The target was a MoaD/ThiS family protein from Thermoprotei.

Target sequence: MSPRPVVVEVRGRRGDYHVATLLKWLEELREFLEEELGRRLEVRFVEEDVEYPLLLVDGKLIFEGLPGEEGYLIELIRSSAEG

Starting minibinder sequence: DNSGKPLTPKQRKRVIYKLKALRYKVKKKSPEGAAAAQETIDRLEAIAADEESGITAGEMFGLARALLEILRPYMDPERYEETLAAFRRALSAQ

A model of the two together, with the target as the first chain:
């Protein structure tokens, strides 16, 4: 049975620099995270009029804003996806 | 056997992201460990990012082992061994 992908969703305003940075980081981290999790990563953007971007993993909000370092983003996704 | 070959771009990314994750995890569990390892982690990230260096997978693994020796007093033995194995896998040929 193929495992379900980990769905990582960024919600925010189109043109927001933090949204763009999050999406760029997630694309750069895709292969690494897929190897770490043993699951495919699906990255989605949903335009929403919020002051700070929202980061969701499998539909659950895990962070607001831009994590202060890439290692933090990695661990946010890993800990949420694993359980 | 690829231990004597320069790091590939893929291996460089794996090592860099492993170091970033390790920095965060150590900082969360042990401020003392984070302080002890900070300069070494910074240096290893720079080395892994320097495509001109010609550093081999074996040399990079040796540096990762040296980092983990600094961190050993601040890590559970099981966590230490898991982290070492993860660096070994990150530097394997694929």
């Amino acid at each position: 049975m193929s495992p379900r992908p980990v769905v990582v969703e960024v919600r925010g305003r189109r043109g927001d620099y933090h949204v763009a940075t999050l999406l760029k980081w997630l694309e750069e981290l895709r292969e690494f995270l897929e190897e770490e999790l043993g699951r495919r990563l699906e990255v989605r953007f949903v335009e929403e009029d919020v002051e700070y971007p929202l980061l969701l993993v499998d539909g659950k909000l895990i962070f607001e804003g831009l994590p202060g370092e890439e290692g933090y983003l990695i661990e946010l996704i890993r800990s949420s996806a694993e359980g | 056997d690829n231990s004597g070959k320069p790091l590939t771009p893929k291996q460089r990314k794996r090592v860099i992201y492993k170091l970033k994750a390790l920095r965060y995890k150590v900082k969360k569990k042990s401020p003392e460990g984070a302080a002890a390892a900070q300069e070494t982690i910074d240096r290893l990230e720079a080395i892994a990012a320097d495509e001109e260096s010609g550093i081999t997978a074996g040399e990079m693994f040796g540096l990762a082992r040296a980092l983990l020796e600094i961190l050993r007093p601040y890590m559970d033995p099981e966590r230490y061994e898991e982290t070492l194995a993860a660096f070994r896998r990150a530097l394997s040929a694929q």

All structures and effects on binding described here were computed, and none was checked by experiment.

The first mutant carried A86M in the binder's helix 4, where alanine had no lasting contact with the target. With A86M included, the binder was predicted to track the starting design closely. Methionine made no lasting contact either, so the extra bulk seemed to go unused. The starting design remained the incumbent.

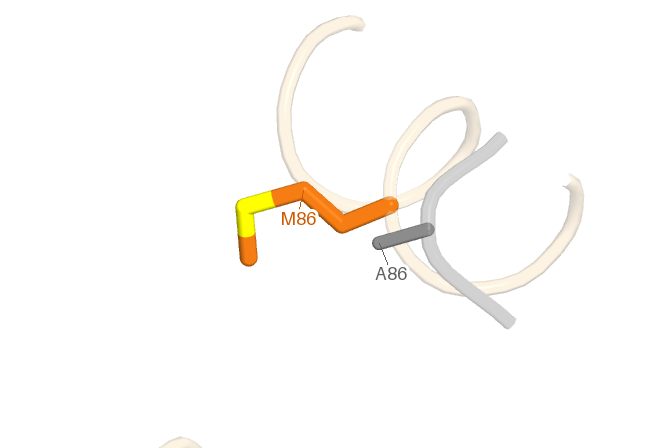
Binder mutation A86M, with the old side chain gray and the new one orange; target residues, blue in the close-ups, are too distant to appear here. Each close-up shows one of several predicted models, with close polar atoms joined by dashes; the description keeps to bonds found in a majority of the models.

The next mutant combined K20N, Y24R and K27N in helix 1. The lysines had formed salt bridges with target E70 and E69, respectively, and Y24 had rested against target G71, Y72 and E75. Were this set adopted, the target was expected to be held far more weakly. No reliable bound arrangement emerged, and the set was dropped. Losing both bridges and the aromatic ring together may have been too much, but no single mutation could be blamed.

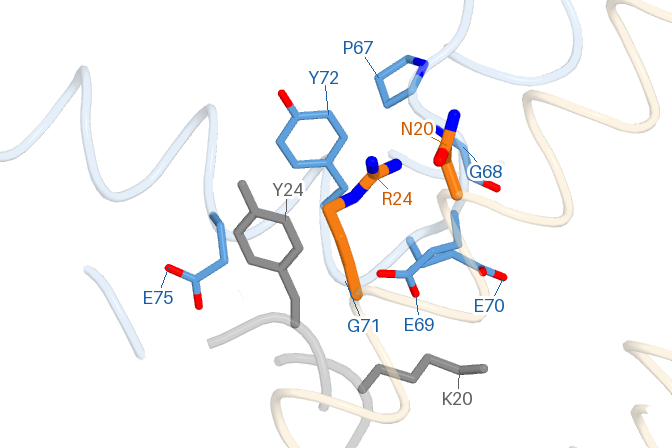
Binder mutations Y24R and K20N, with target P67, G68, E69, E70, G71, Y72 and E75.

K25R changed a helix 1 lysine that lay against target E75. Predicted binding after K25R remained comparable. Arginine kept that contact and added a salt bridge to E75, but its positive charge also sat near target R78, so attraction and repulsion may have canceled. The incumbent stayed.

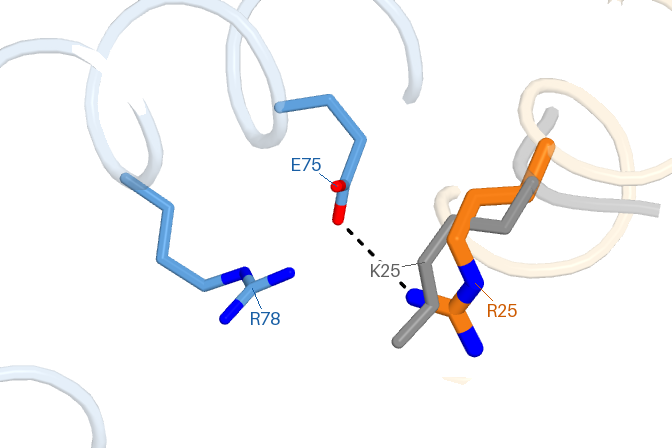
Binder mutation K25R, with target E75 and R78.

K10S shortened a helix 1 lysine that touched target E31 and formed a salt bridge with it. Following K10S, the complex was predicted to be less stable. The mutant could not be placed on the target with confidence and was discarded. Serine has neither the reach nor the charge of lysine, which suggested that the bridge helped anchor the helix.

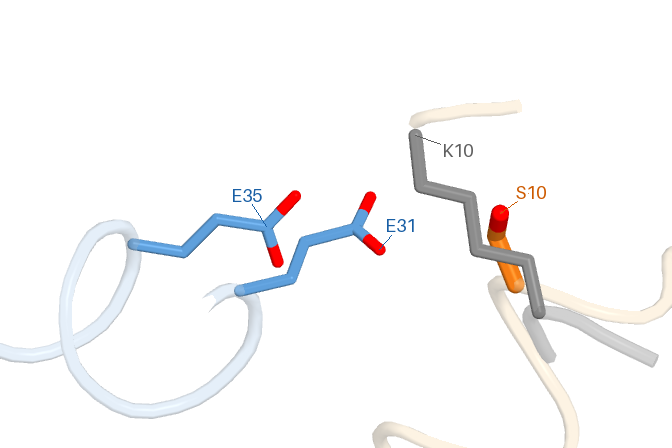
Binder mutation K10S, with target E31 and E35.

R14W, K25R and E51P were then tried together. In helix 1, R14 had formed a salt bridge with target E35 and K25 had touched target E75; the binder's loop residue E51 had no regular partner on the target. In terms of predicted binding, the combination made the binder superior to the incumbent, and all three were carried forward. W14 gave up the bridge and settled against target F32, R25 paired with E75 near target R78, and P51 stayed clear of the interface. Binder A21 also reached target I74, while binder R79 came near the like charge of R78. Tryptophan covering a hydrophobic ring was a plausible source of the gain, since K25R alone had been neutral, but R14W was never separated from E51P.

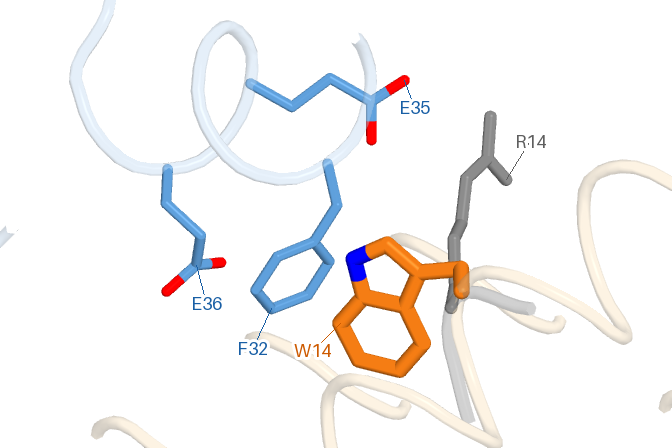
Binder mutation R14W, with target F32, E35 and E36.

K13D replaced a helix 1 lysine that, in the new incumbent, leaned on target E28 and hydrogen bonded to its backbone. The mutation was instructive because it impaired predicted binding. Aspartate kept neither contact, probably because it was too short, could not donate the hydrogen bond and brought negative charge toward an acidic surface. K13 was retained.

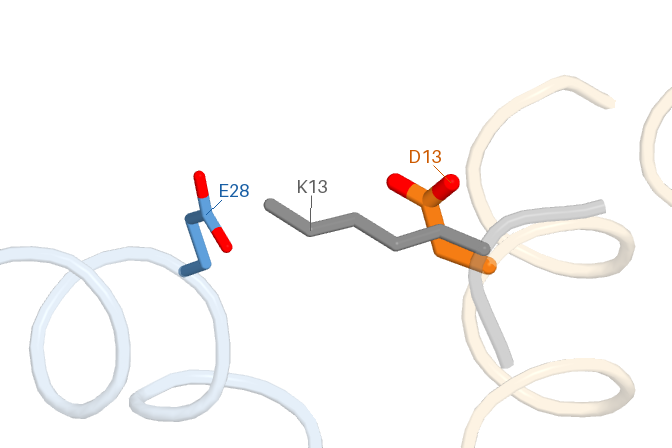
Binder mutation K13D, with target E28.

Y17F removed the hydroxyl from a helix 1 tyrosine nestled against target E28, L29 and F32. As long as Y17F was included, the binder was expected to outbind the incumbent, so it was adopted. Phenylalanine touched the same residues, and the contacts alone did not explain the gain. A ring without a polar tip may have been easier to bury beside leucine and phenylalanine.

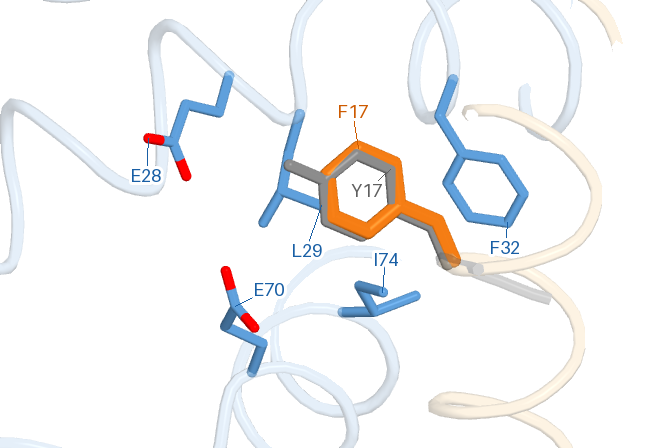
Binder mutation Y17F, with target E28, L29, F32, E70 and I74.

Y24V put a small branched side chain in place of the helix 1 tyrosine covering target G71, Y72 and E75. With Y24V in place, the target was predicted to be held more tightly, and this mutant became the incumbent. Valine kept those neighbors, and binder A21 gained contact with E75, although the salt bridges from binder K20 and K27 to target E70 and E69 disappeared. The smaller residue perhaps let the helices fit more snugly around G71, which has no side chain, and that outweighed the lost bridges.

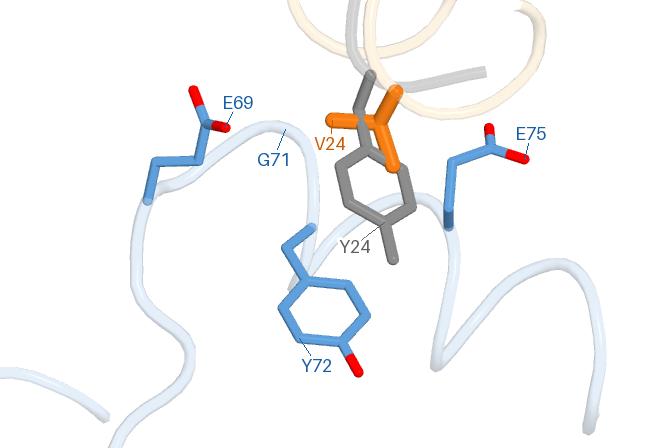
Binder mutation Y24V, with target E69, G71, Y72 and E75.

D76T altered a binder loop residue with no persistent target contact. Modeled binding after D76T deteriorated, and the mutation was left behind. Threonine also stayed away from the target, while binder W14 picked up contacts with target E31 and E35, including a hydrogen bond to the latter. These changes did not account for the decline; an effect on the loop's shape was possible.

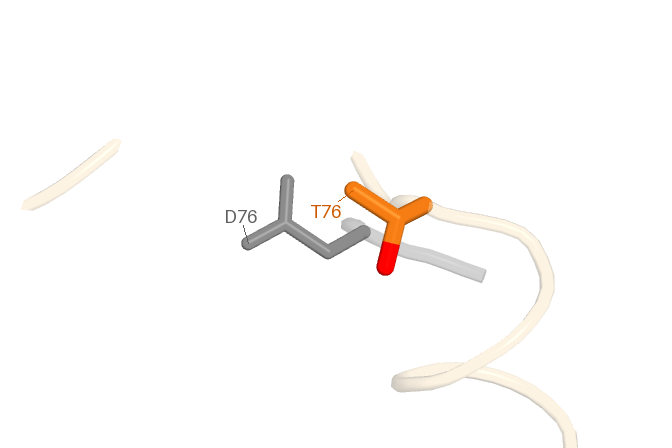
Binder mutation D76T, with no target residue near enough to be drawn.

R25K restored the original lysine in helix 1, where arginine formed a salt bridge with target E75 and brushed the positively charged target R78. Following R25K, the computed complex was about equally stable. Lysine touched E75 without the bridge and still lay near R78. As before, the two basic residues appeared interchangeable, and the incumbent kept R25.

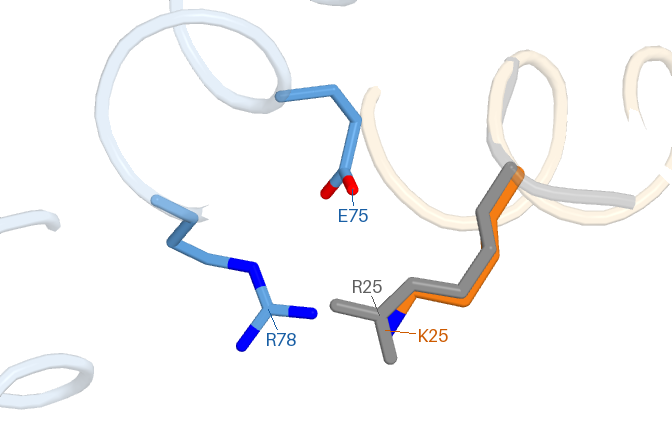
Binder mutation R25K, with target E75 and R78.

K20E reversed the charge of a helix 1 lysine that by now only grazed target G71. For binding the target, K20E was predicted to make the binder far inferior to the incumbent, and it was rejected. Glutamate landed close to target E69, making repulsion the likely cause. Charge seemed to matter here even though the lysine no longer had a salt bridge.

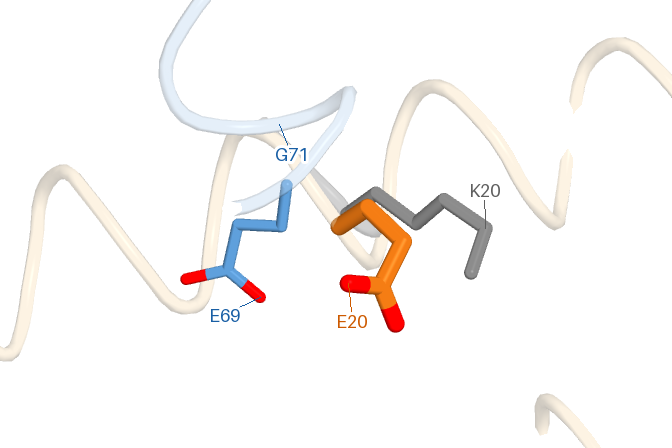
Binder mutation K20E, with target E69 and G71.

F17H exchanged the helix 1 phenyl ring lying against target E28, L29 and F32 for an imidazole. This mutation merited a look because it severely impaired predicted binding. Histidine still met L29 and F32 but lost E28. Its smaller, polar ring was presumably a poor match for the hydrophobic patch, and F17 stayed.

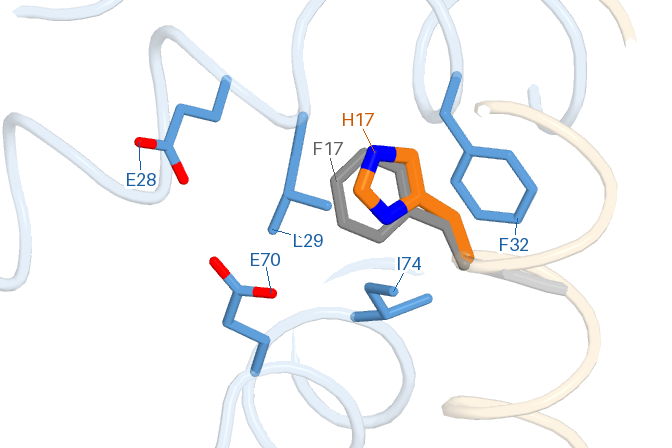
Binder mutation F17H, with target E28, L29, F32, E70 and I74.

F17N replaced the same phenylalanine, and its packing against target E28, L29 and F32, with a short amide. With F17N included, the binder was expected to underperform the incumbent, so it was set aside. Asparagine likewise touched only L29 and F32, while binder K20 regained its bridge to target E70, which may have softened the loss relative to histidine. Tyrosine, histidine and asparagine had now all trailed phenylalanine, pointing to a preference for a large, wholly nonpolar group.

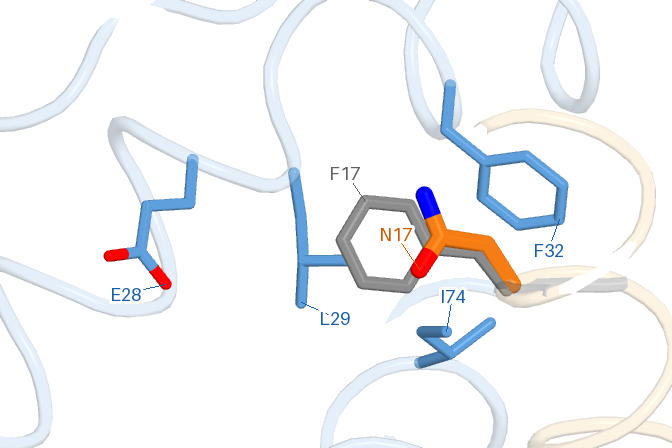
Binder mutation F17N, with target E28, L29, F32 and I74.

K18I changed a helix 1 lysine that lay along target F32 and E36, formed a salt bridge with E36 and sat near the like charge of target R78. Were K18I adopted, the target was predicted to be held more weakly, so lysine remained. Isoleucine kept only F32, and binder A21 lost target I74 and E75. Binder W14 gained contact with target E31 and a hydrogen bond to target E35, and binder E82 paired with R78, but these apparently did not compensate. Leaving E36 without a polar partner at this position was a likely cost.

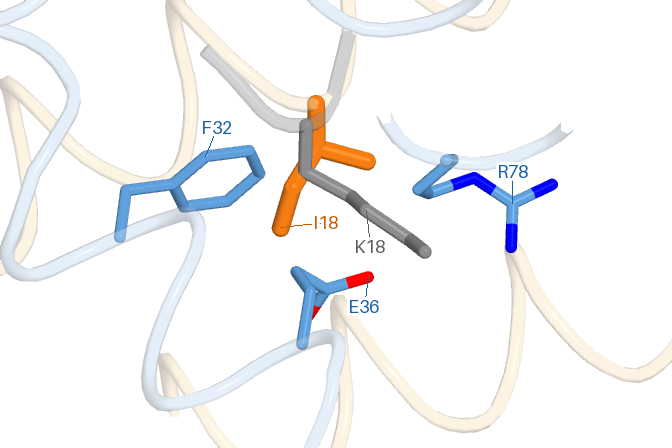
Binder mutation K18I, with target F32, E36 and R78.

K18Q put a neutral amide in place of that lysine, again between target F32, E36 and R78. Predicted binding after K18Q improved, and the mutant became the incumbent. Glutamine still rested on F32 and hydrogen bonded to E36, while binder W14 reached target E31 and E35, and binder F17 reached target I74. Both glutamine and isoleucine removed the charge near R78, but only glutamine could also partner E36, which probably explained the difference.

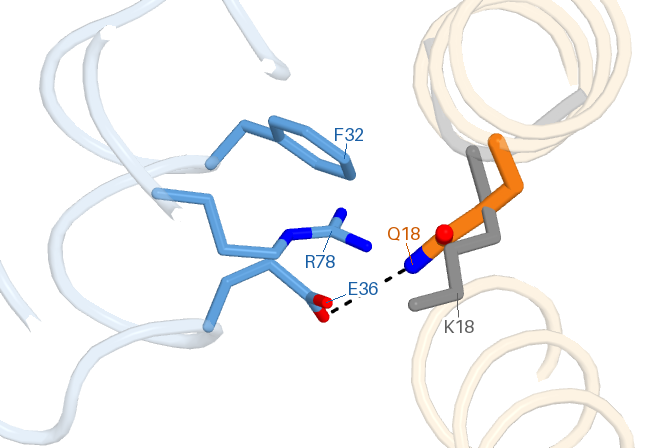
Binder mutation K18Q, with target F32, E36 and R78.

A86M was tried again on this incumbent, where the helix 4 alanine just skimmed target E36. Following A86M, the complex was predicted to be far less stable, and the mutation was discarded. No dependable binding geometry was found. Position 86 now lay at the rim of the interface, so a methionine tolerated in the starting design may no longer have had room.

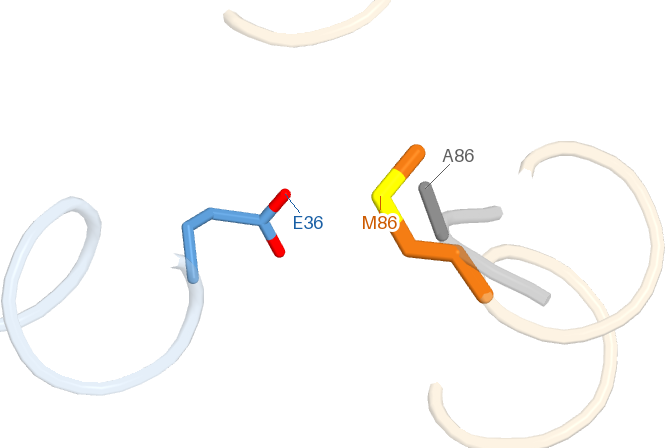
Binder mutation A86M, overlaid on the incumbent's pose, with target E36.

The best design overall was the K18Q mutant, carrying R14W, Y17F, K18Q, Y24V, K25R and E51P. It was predicted to bind far better than the starting design, with a confidently modeled interface.

Final sequence: DNSGKPLTPKQRKWVIFQLKALRVRVKKKSPEGAAAAQETIDRLEAIAADPESGITAGEMFGLARALLEILRPYMDPERYEETLAAFRRALSAQ

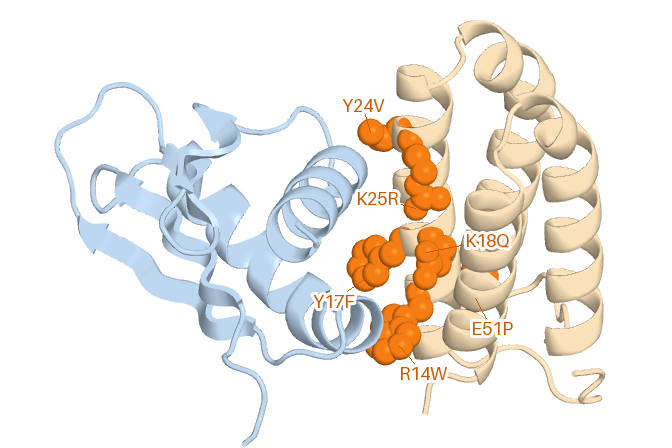
The whole final complex, with the target pale blue, the binder pale orange and side chains that differ from the start as orange spheres.

The predictions favored a binder helix laying nonpolar side chains across two target helices. Binder F17 sat on target L29, F32 and I74, and binder W14 on target E31, F32 and E35. Compact A21 and V24 on the binder covered target G71, Y72, I74 and E75 between them.

Around this core, the acidic target favored long polar or basic partners: binder K10 for target E31, lysine at 13 near target E28, and either lysine or arginine at 25 for target E75. Target E36 was met by binder R89 from helix 4 and by neutral Q18, which avoided a charge conflict with target R78. The predictions argued against acids at binder positions 13 and 20, serine at 10, polar groups at 17, isoleucine at 18, threonine at 76, and bulk at 86 once it bordered the target.